# Shaping a minibinder for a MoaD/ThiS family protein

A phenylalanine on a beta strand marks this binding site, which it shares with a tyrosine, leucines and neighbouring loops. The target is a MoaD/ThiS family protein from Synergistota, and the binder is a helical miniprotein of 88 residues. Every structure and outcome here is computed, and none comes from an experiment.

Target sequence: MNEKGVRIKFFGPWQRAAGTVELFLPLEEPVTASSLVERLAGVYGERFPVREEGLICLYDEERGPKALDGCEEVPPGSTVLFLGVIESG

Starting binder sequence: SLEEEVEEEEVRRLIRRIAIVFKELMDESEGEAARLAEELRRLIREFFRLVGEGNKRALEIAREVFREHGLIFESTEAVRQFLKALAN

The two are predicted to dock like this:
């Protein structure tokens, strides 16, 4: 199925490291947010930020973004946002 | 007071703009995405400059306005985290 994968939108440091604003990553099964970052580091190299350096959200067109912790899963067919660092306010 | 109501209306206007730009960005592919992301960062930085990062009333207003635009957040802390992360 050509739809098996995730659409990733990069912001901030992720966008700078990837050199692009978005990517479609083929996936046939759900992965954790942390595993997704590790896979992308394999694509973009060591300059790619680590999971703890940003906020990762599942995006739903009707409900908007929902933050994921590292253990939560990203199913194929999802849109995922890689947002920048959260600073203590 | 009238000054408070003017400030809150300015906050609402700014958040409406942020929501609109964000939704446009989600619909864009590569052509306009970088420009929209930069505009979004500018707007969010303006919001925090106007109200401060710990302003719970302003974050409650933001949560309400975001909800009106289909952006549902569980809490004002979720709104704050989203905005700060987008601005980086």

At the start, binder Phe22 and Met26, in helix 1, lie against target Tyr59 and Leu81. Binder Leu25, Met26 and Leu86 meet target Phe11, while a binder loop pairs with the backbone of target Arg63 and Gly64. Each step makes one substitution in the parent sequence, meaning the best binder so far.

## Step 1: Glu74 to Asp

Problem: What happens when binder Glu74, in a loop, shortens to Asp?

Solution: The predicted effect is neutral, and the parent sequence stays. Glu only grazes target Lys66 and Asp has no lasting contact, so there seems little to lose.

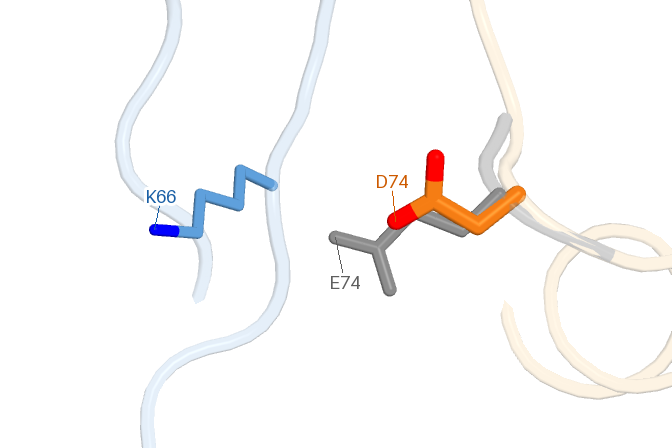
Glu74 to Asp near target Lys66, with the old side chain gray, the new one orange and the target blue. Each close-up shows one of several predicted models, with close polar atoms joined by dashes; the discussion ignores those that don't recur across predictions.

## Step 2: Asn88 to Gln

Problem: Does lengthening the binder's terminal Asn88 to Gln matter?

Solution: The prediction hardly moves, so Asn remains. Both amides rest on target Gly84 and Val85 and hydrogen-bond to the Val85 backbone. The backbone of Gln88 adds a bond to target Arg16, without evident benefit.

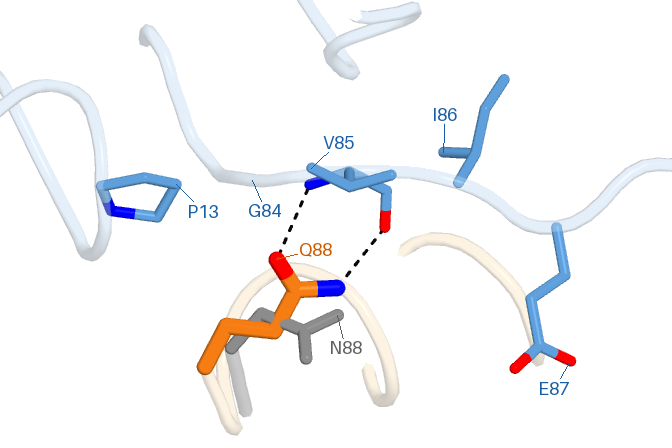
Asn88 to Gln, with target Pro13 and Gly84 through Glu87.

## Step 3: Asn88 to His

Problem: How does a ring fare here, with binder Asn88 changed to His?

Solution: Its predicted effect is neutral, and it is not kept. His still lies against target Gly84 and Val85 but gives up the hydrogen bond to Val85, which suggests that bond is dispensable.

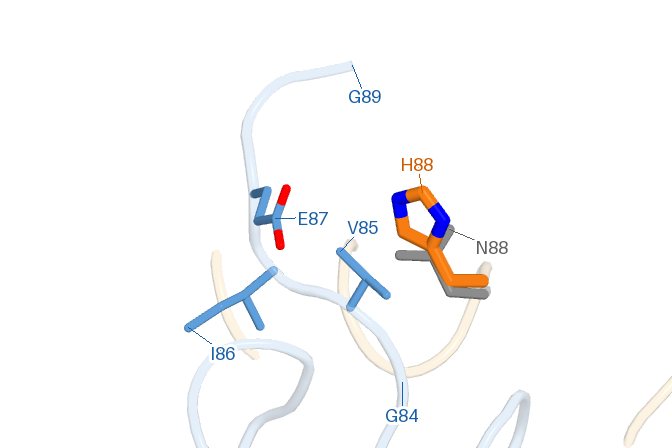
Asn88 to His, with target Gly84 through Glu87 and Gly89.

## Step 4: Ala85 to Gly

Problem: What follows from trimming binder Ala85 to Gly in helix 4?

Solution: The predicted effect is positive, and Gly85 enters the parent sequence. Alanine's packing against target Leu55 and Leu83 disappears, as does binder Phe82's against Leu83, but the backbone bond to target Gly84 survives. The backbones of binder Leu25 and Asn88 gain bonds to target Lys9 and Arg16 respectively, and binder Ala37 reaches target Val21. Glycine usually costs helix stability, but removing the methyl may let this binder settle more favorably.

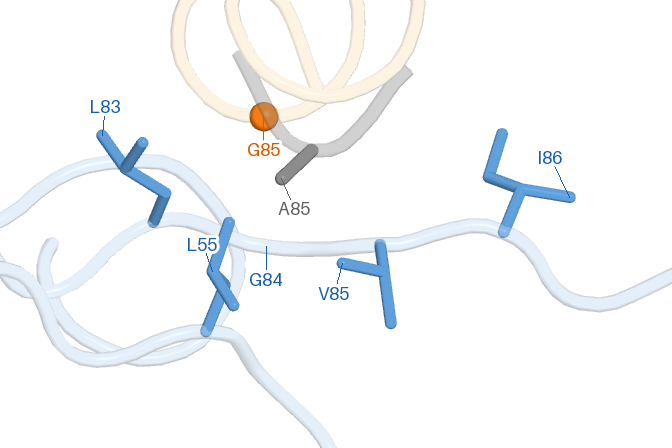
Ala85 to Gly, with target Leu55 and Leu83 through Ile86.

## Step 5: Ala78 to Phe

Problem: What does enlarging binder Ala78 to Phe do in the same helix?

Solution: This substitution has a positive predicted effect and is carried forward. Ala makes no stable contact, whereas Phe reaches target Cys57, Pro65 and Ala67, a nonpolar patch that plausibly suits a hydrophobic ring. Elsewhere, the backbone of binder Glu30 gains a bond to target Glu22, and binder Lys23 loses its bond to the backbone of target Glu61.

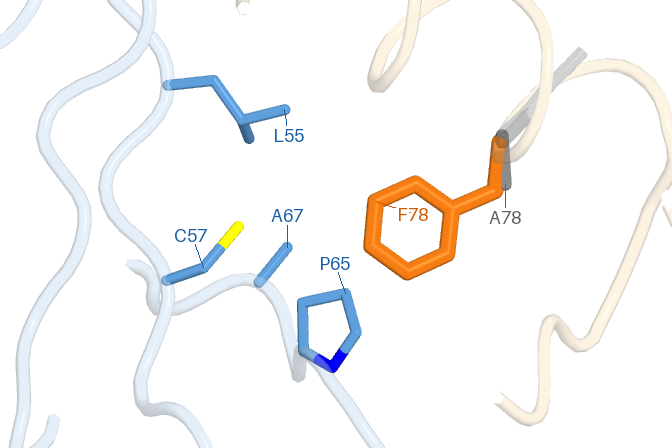
Ala78 to Phe, with target Leu55, Cys57, Pro65 and Ala67.

## Step 6: Glu30 to Gly

Problem: How does the binder respond when loop residue Glu30 becomes Gly?

Solution: Predicted binding is about level, and Glu stays. The backbone bond to target Glu22 gives way to a glancing contact, and binder Ala33 and Ala37 no longer pack against target Val21. This part of the interface appears to contribute little.

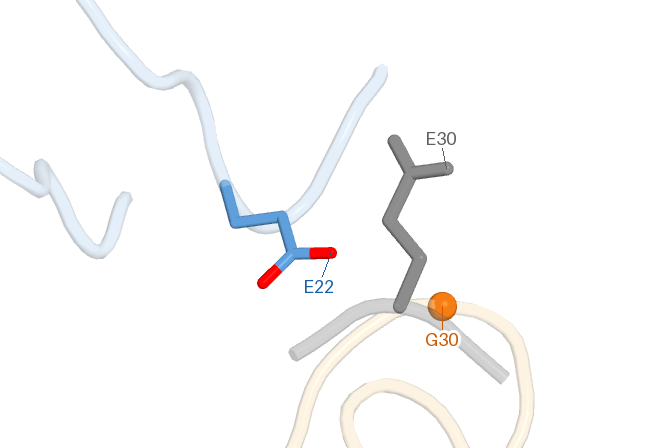
Glu30 to Gly, with target Glu22.

## Step 7: Ile72 to Asn

Problem: What if binder Ile72, in the backbone-pairing loop, becomes polar Asn?

Solution: The predicted effect is negative, so Ile is retained. Both residues pair with the backbone of target Arg63, but Asn trades packing against that arginine for another hydrogen bond to its backbone. Binder Asn88 also loses target Arg16, while binder Phe78 gains target Leu55. The new bond, which must compete with water, probably fails to repay the lost packing.

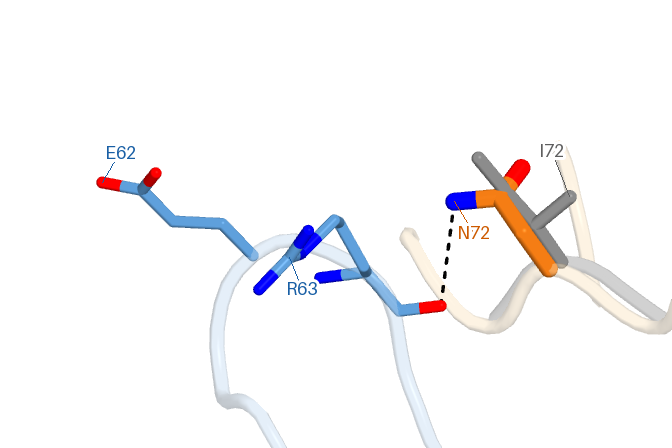
Ile72 to Asn, with target Glu62 and Arg63.

## Step 8: Phe78 to Tyr

Problem: What comes of adding a hydroxyl, turning binder Phe78 to Tyr?

Solution: Here the predicted effect is negative, and Phe stays. Tyr touches target Ala67 and bonds to its backbone, but no longer covers target Cys57 and Pro65. Bonds to target Glu22 and Arg16 also vanish. Satisfying the hydroxyl may draw the ring off its nonpolar patch.

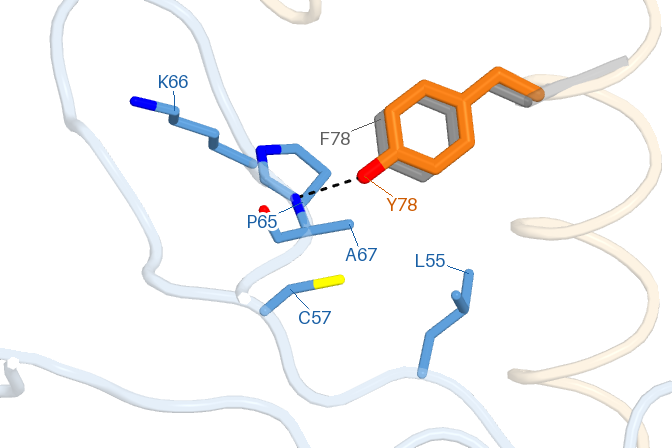
Phe78 to Tyr, with target Leu55, Cys57 and Pro65 through Ala67.

## Step 9: Glu28 to Ala

Problem: Does removing a loop charge, binder Glu28 to Ala, make a difference?

Solution: Essentially none is predicted, and the parent sequence stands. Glu28's backbone bonds to target Lys9, while Ala merely brushes target Lys9 and Glu22. Neither the bond nor the charge seems essential.

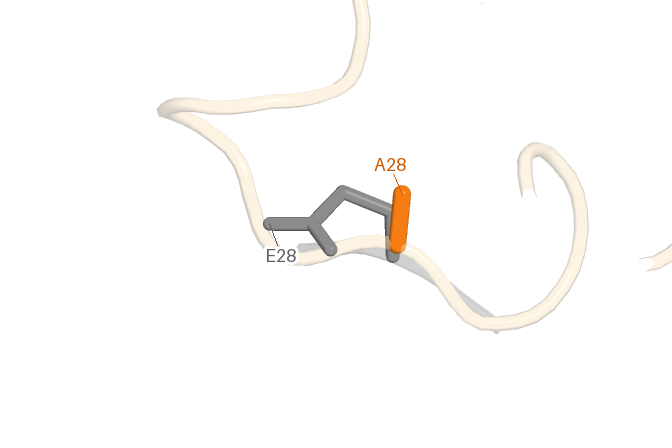
Glu28 to Ala, with no target residue near enough to draw.

## Step 10: Glu53 to Asn

Problem: What results from changing binder Glu53 to Asn in another loop?

Solution: With a neutral predicted effect, the substitution is set aside. Glu has no persistent partner and Asn only skims target Gly89, as fits a peripheral position. Binder Phe78 picks up target Leu55 to no clear advantage.

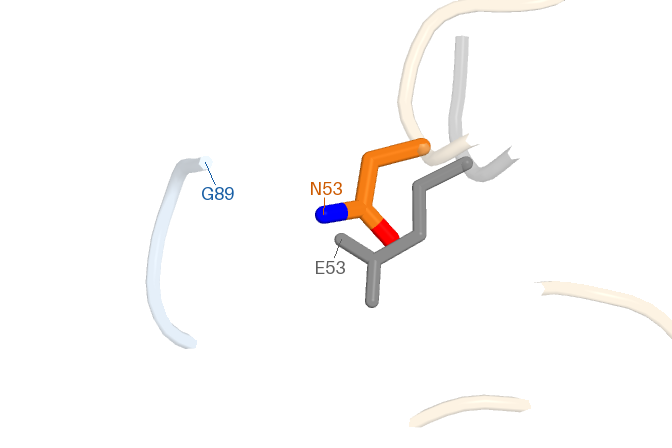
Glu53 to Asn, with target Gly89.

## Step 11: Leu40 to Tyr

Problem: How does binder Leu40 to Tyr fare in helix 2?

Solution: The predicted effect is strongly negative, and Leu remains. Leu scarcely reaches target Phe11, whereas Tyr packs against it. However, binder Leu25, Glu30 and Ala37 lose their respective contacts with target Lys9, Glu22 and Val21. The larger ring may act as a wedge, making its own contact at the expense of the surrounding fit.

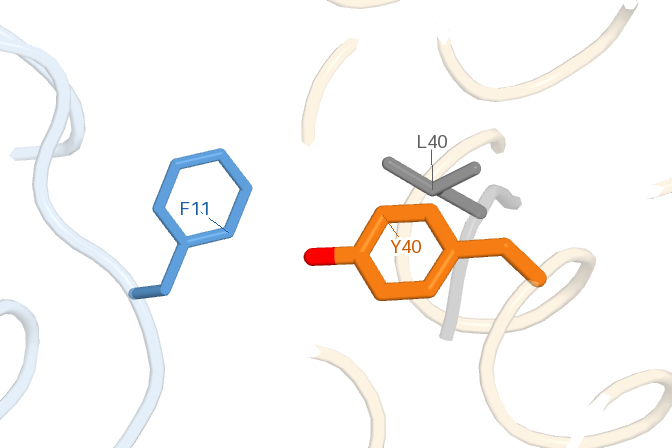
Leu40 to Tyr, with target Phe11.

## Step 12: Asn88 to Thr

Problem: What does a branched side chain do when binder Asn88 becomes Thr?

Solution: The predicted effect is negligible, so Asn stays. Thr keeps target Arg16 and Gly84, exchanging the bond to target Val85 for packing against Ile86. Binder Lys84 also reaches that isoleucine, and binder Glu28 bonds to target Arg7. The terminus seems to accept several arrangements equally.

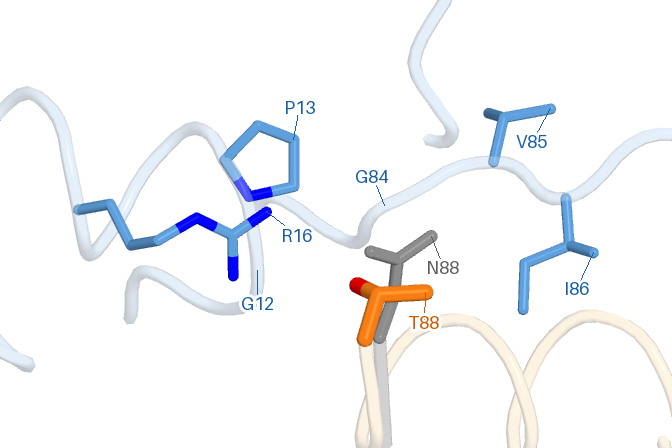
Asn88 to Thr, with target Gly12, Pro13, Arg16 and Gly84 through Ile86.

## Step 13: Lys23 to Tyr

Problem: What happens in helix 1 when binder Lys23 becomes Tyr?

Solution: A large negative effect is predicted, and Lys is kept. Lys lightly touches target Tyr59 and Glu61, and Tyr only the former, so local contacts do not explain the drop. Farther away, hydrogen bonds from binder Gly70, Arg41 and Glu30 to target Gly64, Gln15 and Glu22 disappear, while packing appears at target Leu55 and Glu87. The binder may have shifted as a whole.

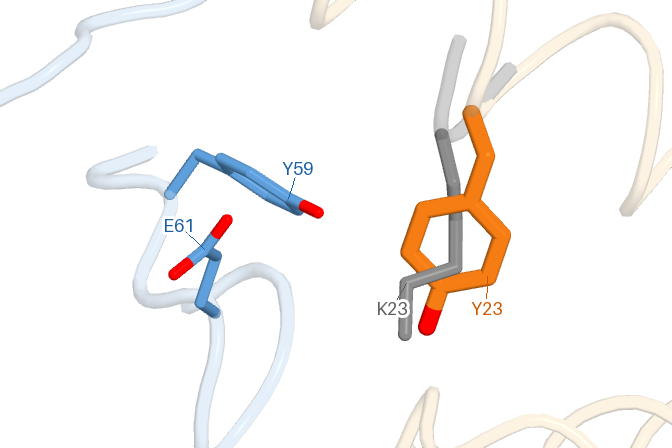
Lys23 to Tyr, with target Tyr59 and Glu61.

## Step 14: Leu86 to Met

Problem: How does flexible Met compare with binder Leu86 in helix 4?

Solution: The two are predicted to perform alike, and Leu stays. Leu contacts target Phe11 and Leu83, while Met holds only Phe11. A similarly sized hydrophobic group against that ring appears sufficient.

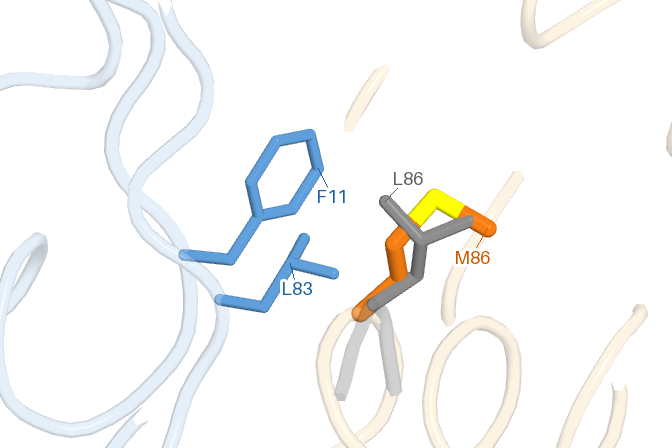
Leu86 to Met, with target Phe11 and Leu83.

## Step 15: Asp27 to Gly

Problem: What is the effect of binder Asp27 to Gly at the end of helix 1?

Solution: It is predicted to be neutral, leaving the parent sequence unchanged. Gly removes a negative charge near target Glu61 and makes a backbone bond to target Arg7. Binder Glu28 and Glu30 lose their bonds to target Lys9 and Glu22, so gains and losses may cancel, or all be small.

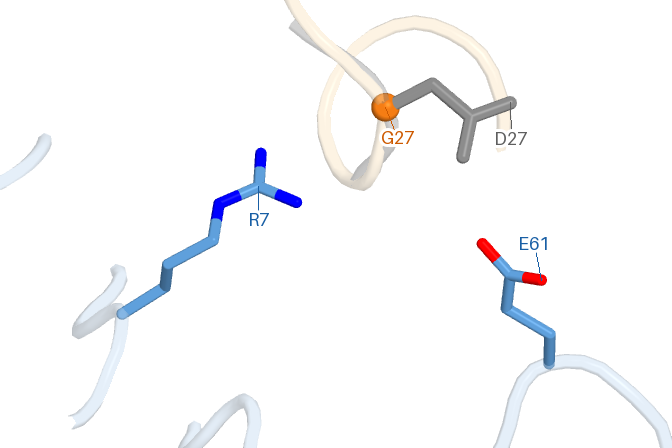
Asp27 to Gly, with target Arg7 and Glu61.

## Step 16: Leu86 to Trp

Problem: What if binder Leu86 becomes aromatic Trp?

Solution: The predicted effect is sharply negative, and Leu is retained. Both residues contact target Phe11 and Leu83, but with Trp, binder Leu25, Glu30 and Ala37 lose the same contacts as in step 11. Since Met is tolerated, rigid bulk beside target Phe11 is the likely trouble.

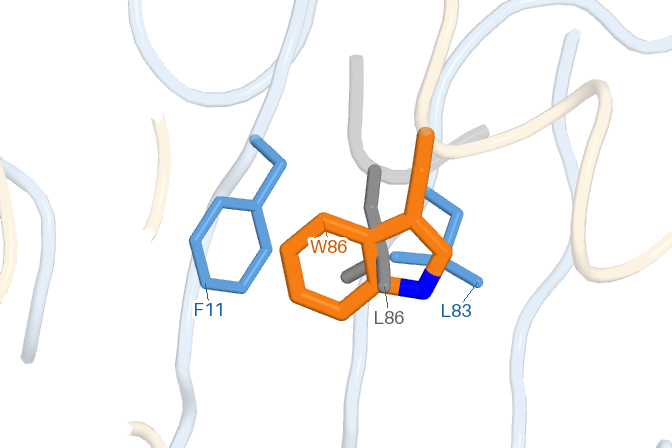
Leu86 to Trp, with target Phe11 and Leu83.

## What this target wants from a binder

The best design combines Ala85 to Gly with Ala78 to Phe. It is predicted to improve on the start, and its interface is modelled with confidence.

Final binder sequence: SLEEEVEEEEVRRLIRRIAIVFKELMDESEGEAARLAEELRRLIREFFRLVGEGNKRALEIAREVFREHGLIFESTEFVRQFLKGLAN

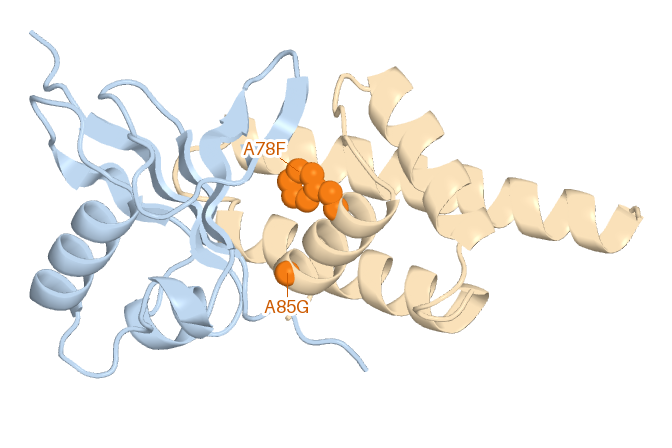
The final complex, with the target pale blue, the binder pale orange and the substitutions Ala78 to Phe and Ala85 to Gly as orange spheres.

The predictions favor a hydrophobic interface supported by backbone hydrogen bonds. Binder Phe22 and Met26 cover target Tyr59 and Leu81, and binder Leu25 meets target Phe11, though these binder positions go untested. Among those tested, the preferences are Phe at 78 for target Cys57, Pro65 and Ala67, Gly at 85 beside target Gly84, nonpolar Ile at 72 against target Arg63, and Leu or Met at 86 against target Phe11.

The predictions disfavor Tyr at binder position 40 and Trp at 86, both near target Phe11, as well as Tyr at binder position 23. They also argue against trading packing for a hydrogen bond at 72 or 78. Binder positions 27, 28, 30, 53, 74 and 88 tolerate the substitutions tried, with no predicted gain.